# Side-chain changes in a minibinder against an MXAN-0049 domain protein

The target is an immunity MXAN-0049 protein domain-containing protein from Flavobacteriales.

Target sequence: MKYYKLKMKRRFEEEDKVLGHANGEFVPNGAFYFDRIGEGEIIENAPVFDYFHLQSFGEEKDWEWRLQDVHGYMGEYPTHCIWYISDKLKTLLENFKIAPKYHFYETRLLYKGEKLKYWIFQFPIDYFLNVNYEKSFFSIPNENILLNFRNREEFLSVFRAEYRRTKKKLVTKTICFTDSYDLLANNIDILCSERLKQSIEENNIAGFEFSELDYEVVVG

Starting binder, a 67-residue minibinder: MEKTAEELAVDFEEAARNGGSFAELVDILEAFVNEVKRSKKKLNPEFVEEMKKSMEKEIDKLREKFE

In silico complex, binder last:
């Protein structure tokens, strides 16, 4: 199965709209829920989170927000969640296999005086449970030595030691996943299957960009 | 100086989520602070301070564990 790196698009040729980030500062009791969601707890009976609004780091102006199907976050939000998504994108994703744990939380996005249905996408949760470290291979930058690890703890120990020594991360050569999925994460990237990429493009989902992998992906 | 403050904040979140070491998170926070100083006219100081505090809180969690 072919995979692509999946990232949020950050730069646009048009300069008349500002890309915003979702801020949930006005959600009643938001911190209570967001802290739990950010730590990986799946909350089955969460309320509708009413409401988020778009915000940026930039100078406040009388400008128009660029509304996308995927946004990042700022301010008050579940830490470690990366994407705030439209109802269109949420509905699309329900047709795909997403690894290994995830959840959607209904929200309202205040945009131009209207409340739009948007979702917190709780993903990735415990991504490392889907990684077979014994069959994954890494190298030290600019070296020909392949490394593999017994488990996540050994990987992290070496990863952190090498960063301390060189200020560079281990280079990924092969990532082995324990199962095949359409949307999944490893320690450096979010990956999507070709099938998911095609559906995103065919349905005109705004806000993603794709790139080729520079490492091998296997399942086992 | 290739990355914006926003990009460095994203790098921090990613590193923290992916088991980044105390050293990596401190390096990213320092880069963020330096970029904010260099690019003051582009940034809202209230939101910059809020982000800085969030990063410091995450680093403090790791300092207690010494990993």

The site spans the target's basic Arg10 and Arg11, aromatic loop residues Phe57 and Tyr77, and helical Arg160 and Tyr163, with Lys167 and Lys169 nearby. The binder faces it with three helices and their connecting loops. All structures and binding effects here are computed, not measured in a laboratory. Each variant is built on and compared with the best design so far, called the template.

## 1. p.Glu7Asp and p.Val10Met

Predicted binding improves over the starting design. In helix 1, Glu7 forms a salt bridge with target Arg11; the shorter Asp7 also pairs with Arg10 and hydrogen-bonds to it through the backbone. Met10 keeps valine's contact with target Arg10 and extends to His21. Either change could account for the gain, and both enter the template.

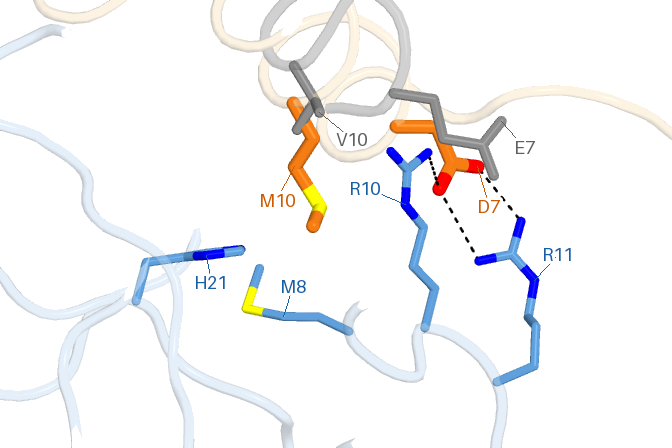
Mutations p.Glu7Asp and p.Val10Met beside target Met8, Arg10, Arg11 and His21, with old side chains gray, new ones orange and target residues blue. These views use one predicted model apiece and draw its polar contacts as dashes; the discussion ignores those that don't recur across predictions.

## 2. p.Asn18Lys, p.Ser21Ile and p.Leu43Glu

In silico, affinity declines sharply, and no reliable complex emerges. In the template, Asn18 hydrogen-bonds with target Tyr127 and Asn187, while loop residues Ser21 and Leu43 rest against target Arg160 and Phe57, respectively. A charge beside that aromatic ring may be costly, as may either bulkier replacement.

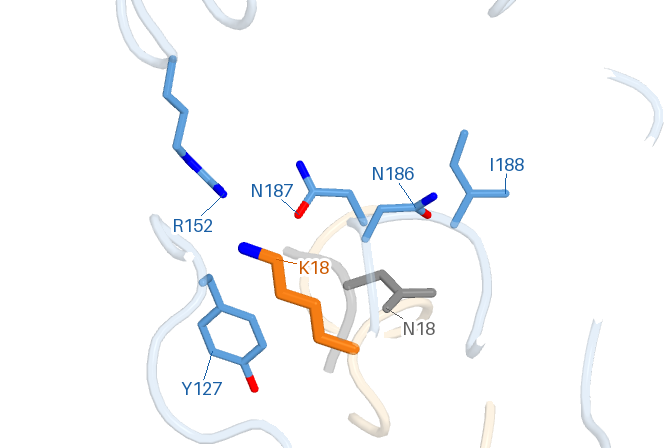
Mutation p.Asn18Lys near target Tyr127, Asn186 and Asn187.

## 3. p.Glu6Ala, p.Asp7Ala and p.Asn44Val

These mutations are predicted to make the binder far inferior, leaving its placement uncertain. The alanines remove Glu6's side-chain contact with target His21 and Phe57, and Asp7's salt bridges to the arginine pair. Asn44 bonds backbone to backbone with target Phe57, a loop geometry that branched valine might disturb.

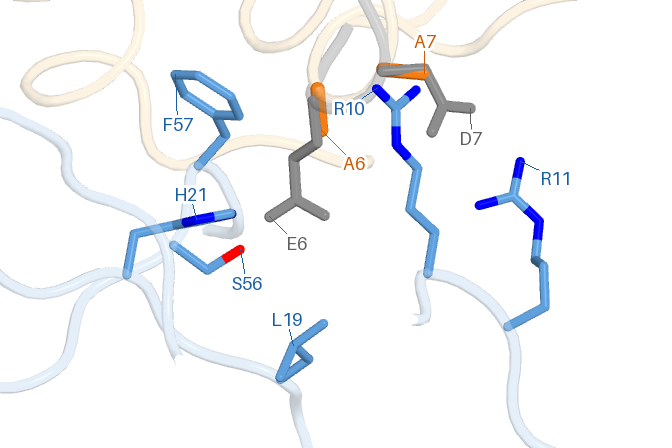
Mutations p.Glu6Ala and p.Asp7Ala on the template's pose, near target Arg10, Arg11, His21 and Phe57.

## 4. p.Glu14Trp and p.Leu43Asn

The predicted direction for binding is steeply downward, with no dependable docking. Tryptophan cannot supply the salt bridge from Glu14, in helix 1, to target Arg10. Asparagine again places a polar group where Leu43 meets target Phe57, suggesting a hydrophobic preference that neither variant tests alone.

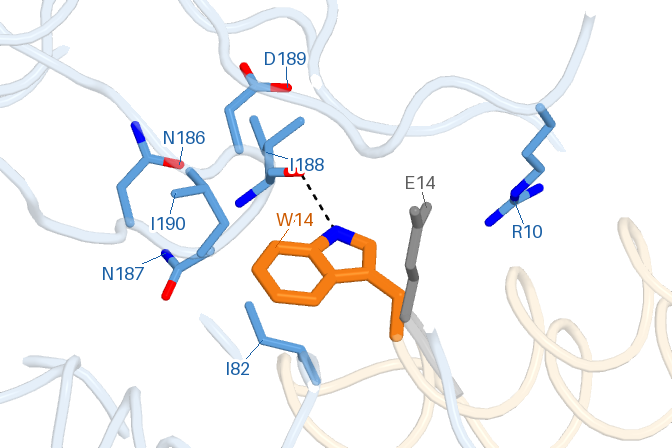
Mutation p.Glu14Trp near target Arg10, Ile82 and Asn187.

## 5. p.Phe32Gln and p.Val48Asp

Versus the template, this variant is expected to bind much worse and cannot be placed with confidence. Phe32, in helix 2, only grazes target Phe57, and Val48, in helix 3, has no persistent target contact. Interface contacts therefore explain little; the polar replacements may instead weaken the binder's own core.

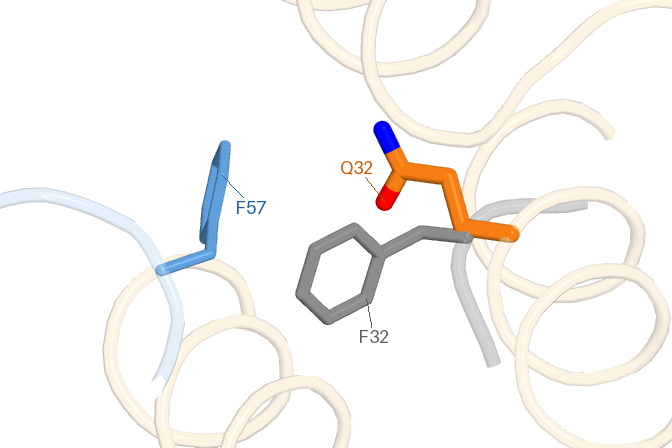
Mutation p.Phe32Gln beside target Phe57.

## 6. p.Asn18Asp and p.Glu50Phe

Predicted binding holds steady. Asp18 retains the backbone hydrogen bond to target Tyr127 and contact with Asn187, but loses the hydrogen bond to the latter. In helix 3, Phe50 lies against target Gly75, which glutamate scarcely reaches. Gains and losses may cancel, and neither mutation is kept.

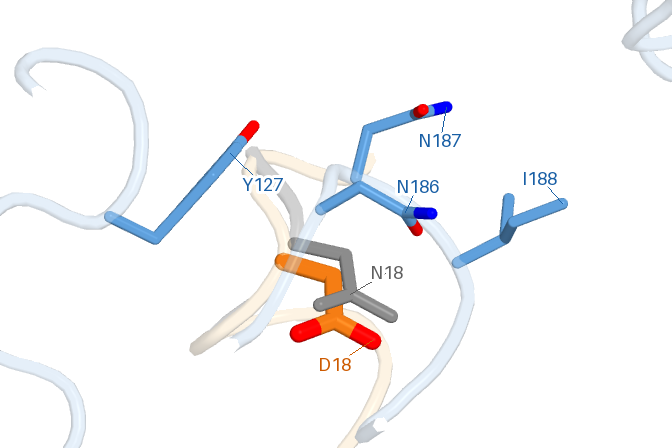
Mutation p.Asn18Asp near target Tyr127 and Asn187.

## 7. p.Arg17Lys, p.Lys42Arg and p.Phe66Trp

In silico, affinity falls far below the template's, and the binding mode is unresolved. In the template, Arg17 lies against target Ile82 and Pro124, Lys42 bonds through its backbone to target Glu59, and Phe66 contacts target Arg160. Each replacement preserves charge or aromaticity, so shape may matter, but the contacts identify no culprit.

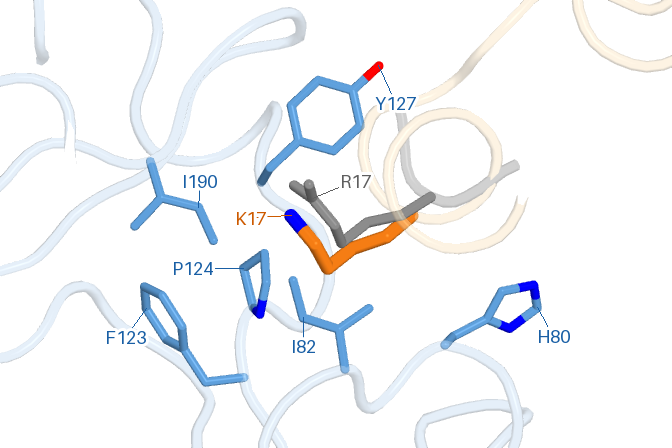
Mutation p.Arg17Lys near target Ile82, Pro124 and Tyr127.

## 8. p.Arg17Gln and p.Phe47Leu

For binding the target, this pair presumably leaves the binder on par with the template. Gln17 keeps contact with target Ile82 and Pro124 and adds His80, but loses a backbone bond to Tyr127. Positive charge thus appears dispensable here. In helix 3, Leu47 retains phenylalanine's contact with target Gln55 but not Met74. The template is unchanged.

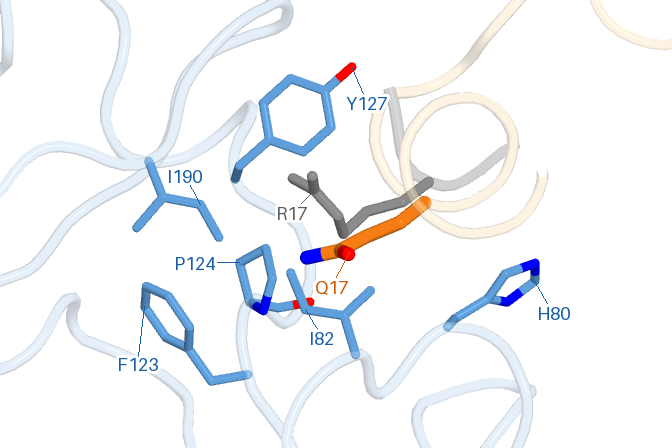
Mutation p.Arg17Gln near target His80, Ile82 and Pro124.

## 9. p.Asp27Ile and p.Phe32Thr

Computed binding moves sharply downward, without a trustworthy bound structure. In helix 2, Asp27 hydrogen-bonds to target Tyr163 and pairs with Lys167; isoleucine can do neither. Threonine also removes the ring of Phe32, so lost polar contacts and a weakened fold are both plausible causes.

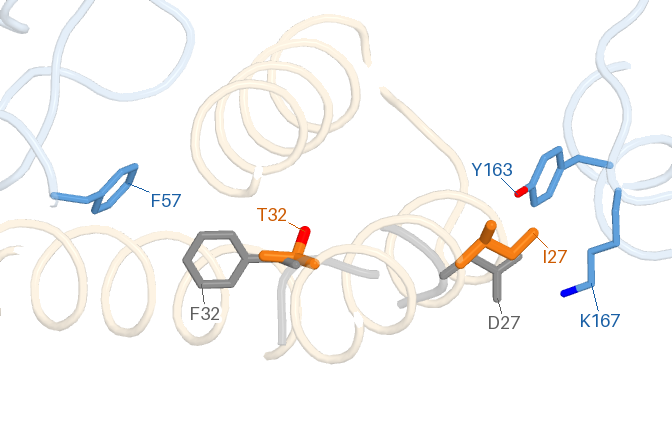
Mutations p.Asp27Ile and p.Phe32Thr on the template's pose, near target Phe57, Tyr163 and Lys167.

## 10. p.Ala5Leu and p.Gly20Ala

Versus the template, this variant is predicted to bind better. Ala5, in helix 1, hardly reaches target Phe57, whereas leucine settles against the ring, plausibly burying more hydrophobic surface. Loop residue Ala20 brushes target Phe159 as well as the Arg160 that glycine already skims. Binder Glu2 and Glu6 also gain hydrogen bonds to target Arg11 and Phe57, respectively. Both mutations are carried forward.

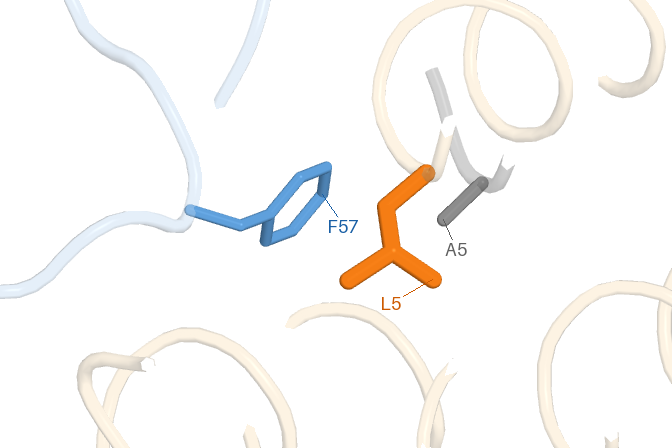
Mutation p.Ala5Leu beside target Phe57.

## 11. p.Phe47Leu and p.Phe66Glu

Modelled binding improves over the template. Leu47 keeps target Gln55 and Phe57 but gives up Met74 and Gly75. Near the binder's C-terminus, Glu66 preserves phenylalanine's contact with target Arg160 and adds salt bridges to Arg160 and Arg164. Charge complementarity is the likelier explanation, since Leu47 brings no net gain in variant 8, although neither comparison isolates it. Both join the template.

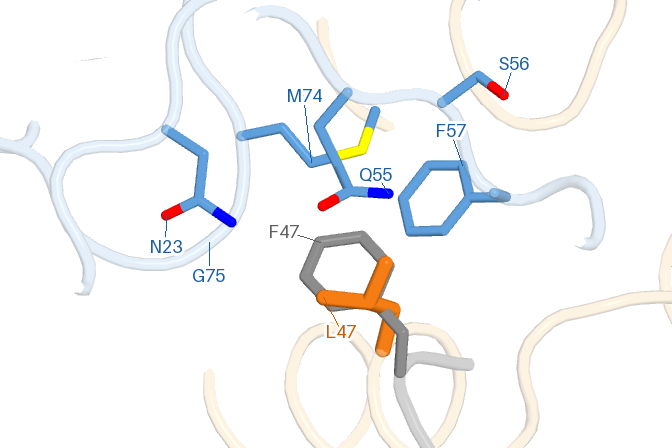
Mutation p.Phe47Leu near target Gln55, Phe57, Met74 and Gly75.

## 12. p.Asp7Tyr and p.Glu13Asn

In silico, affinity drops substantially. Tyr7 contacts target Arg10 and bonds to its backbone, but the salt bridges to Arg10 and Arg11 disappear. Also in helix 1, Asn13 exchanges glutamate's hydrogen bond and packing with target Tyr77 for contacts with His80 and Cys81. These new interactions apparently compensate poorly for those of the two acids.

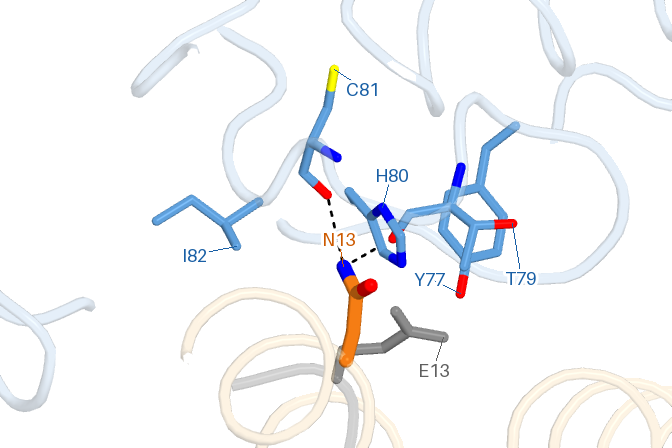
Mutation p.Glu13Asn near target Tyr77, His80 and Cys81.

## 13. p.Glu24Phe and p.Phe32Met

This pair is expected to make the binder markedly inferior, and no convincing complex forms. Glu24, in helix 2, lies along target Tyr163 and pairs with Lys169, a salt bridge unavailable to phenylalanine. Methionine remains hydrophobic but may not reproduce the fit of Phe32, which in this template rests against target Phe57.

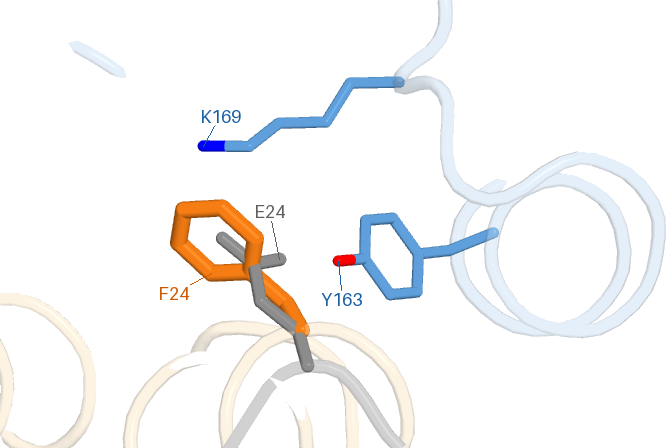
Mutation p.Glu24Phe on the template's pose, near target Tyr163 and Lys169.

## 14. p.Ser21Arg and p.Glu24Arg

The predicted trend in binding is strongly downward. Arg21 still contacts target Arg160, as serine does, but brings like charges together. Arg24 loses the salt bridge to target Lys169 and most of the contact with Tyr163. Repulsion from this basic face is a reasonable inference.

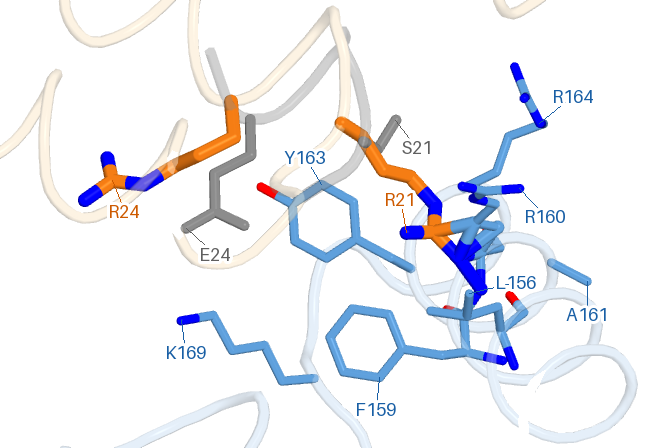
Mutations p.Ser21Arg and p.Glu24Arg near target Arg160, Tyr163, Arg164 and Lys169.

## 15. p.Glu6Asp, p.Glu24Arg and p.Phe32Asp

Versus the template, this variant is computed to bind far worse, with no credible pose. Asp6 may be too short to reproduce glutamate's contacts with target His21 and Phe57. Arg24 again reverses the charge facing target Lys169, and Asp32 puts an acid in an aromatic position. Their contributions cannot be separated.

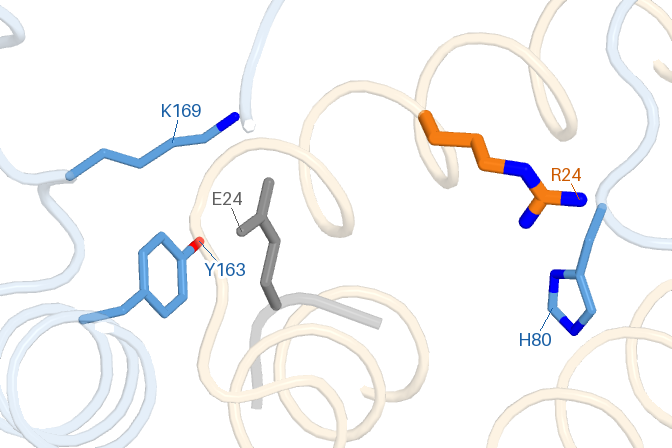
Mutation p.Glu24Arg on the template's pose, near target Tyr163 and Lys169.

## 16. p.Ala9Asn, p.Ser21Ala and p.Leu62Gln

Predicted binding improves on the template. In helix 1, Asn9 keeps alanine's contact with target Phe57 and adds a hydrogen bond to the Tyr73 backbone. Ala21 touches target Tyr163 as well as Arg160, suggesting that a small nonpolar group suits this spot. In helix 3, Gln62 just reaches target Arg160, where leucine has no lasting contact. All three are retained, with the credit unresolved.

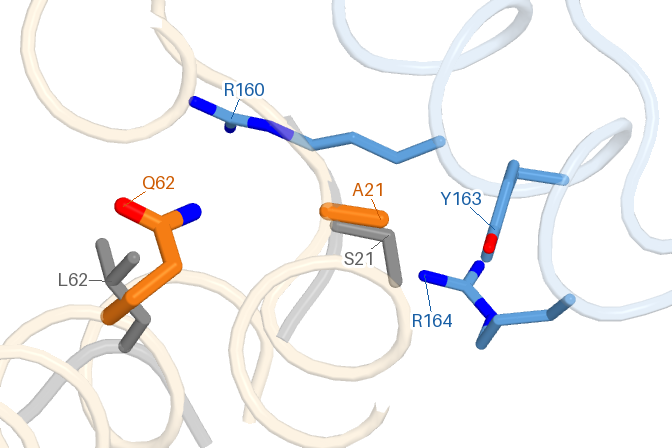
Mutations p.Ser21Ala and p.Leu62Gln near target Arg160, Tyr163 and Arg164.

## What the target favors

Variant 16 is the best design overall, with a confidently modelled interface and predicted binding far better than the start. It carries p.Ala5Leu, p.Glu7Asp, p.Ala9Asn, p.Val10Met, p.Gly20Ala, p.Ser21Ala, p.Phe47Leu, p.Leu62Gln and p.Phe66Glu.

Final sequence: MEKTLEDLNMDFEEAARNGAAFAELVDILEAFVNEVKRSKKKLNPELVEEMKKSMEKEIDKQREKEE

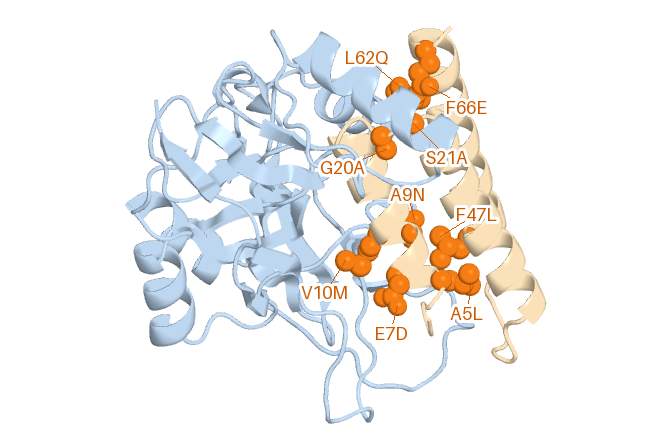
The final complex, with the target pale blue, the binder pale orange and side chains that differ from the start as orange spheres.

Because mutations always come in groups, preferences at single positions remain inferences. The predictions favor acids opposite the target's basic patches: binder Asp7, Asp11 and Glu14 at Arg10 and Arg11, Glu24 at Lys169, Asp27 at Lys167, and Glu66 near Arg160 and Arg164.

They also favor hydrophobic cover for target Phe57, supplied by binder Leu5, Phe32, Leu43, Leu47 and Met51, with Met10 reaching target His21 nearby. Hydrogen bonds border this patch, from binder Glu6 and the Asn44 backbone to target Phe57, Asn9 to Tyr73, and Glu13 to Tyr77. Small side chains suit binder positions 20 and 21.

The changes to avoid, on these predictions, are removing the acids at binder positions 7, 24 and 27, placing arginine opposite the target's basic helix, making Leu43 polar, and replacing Phe32.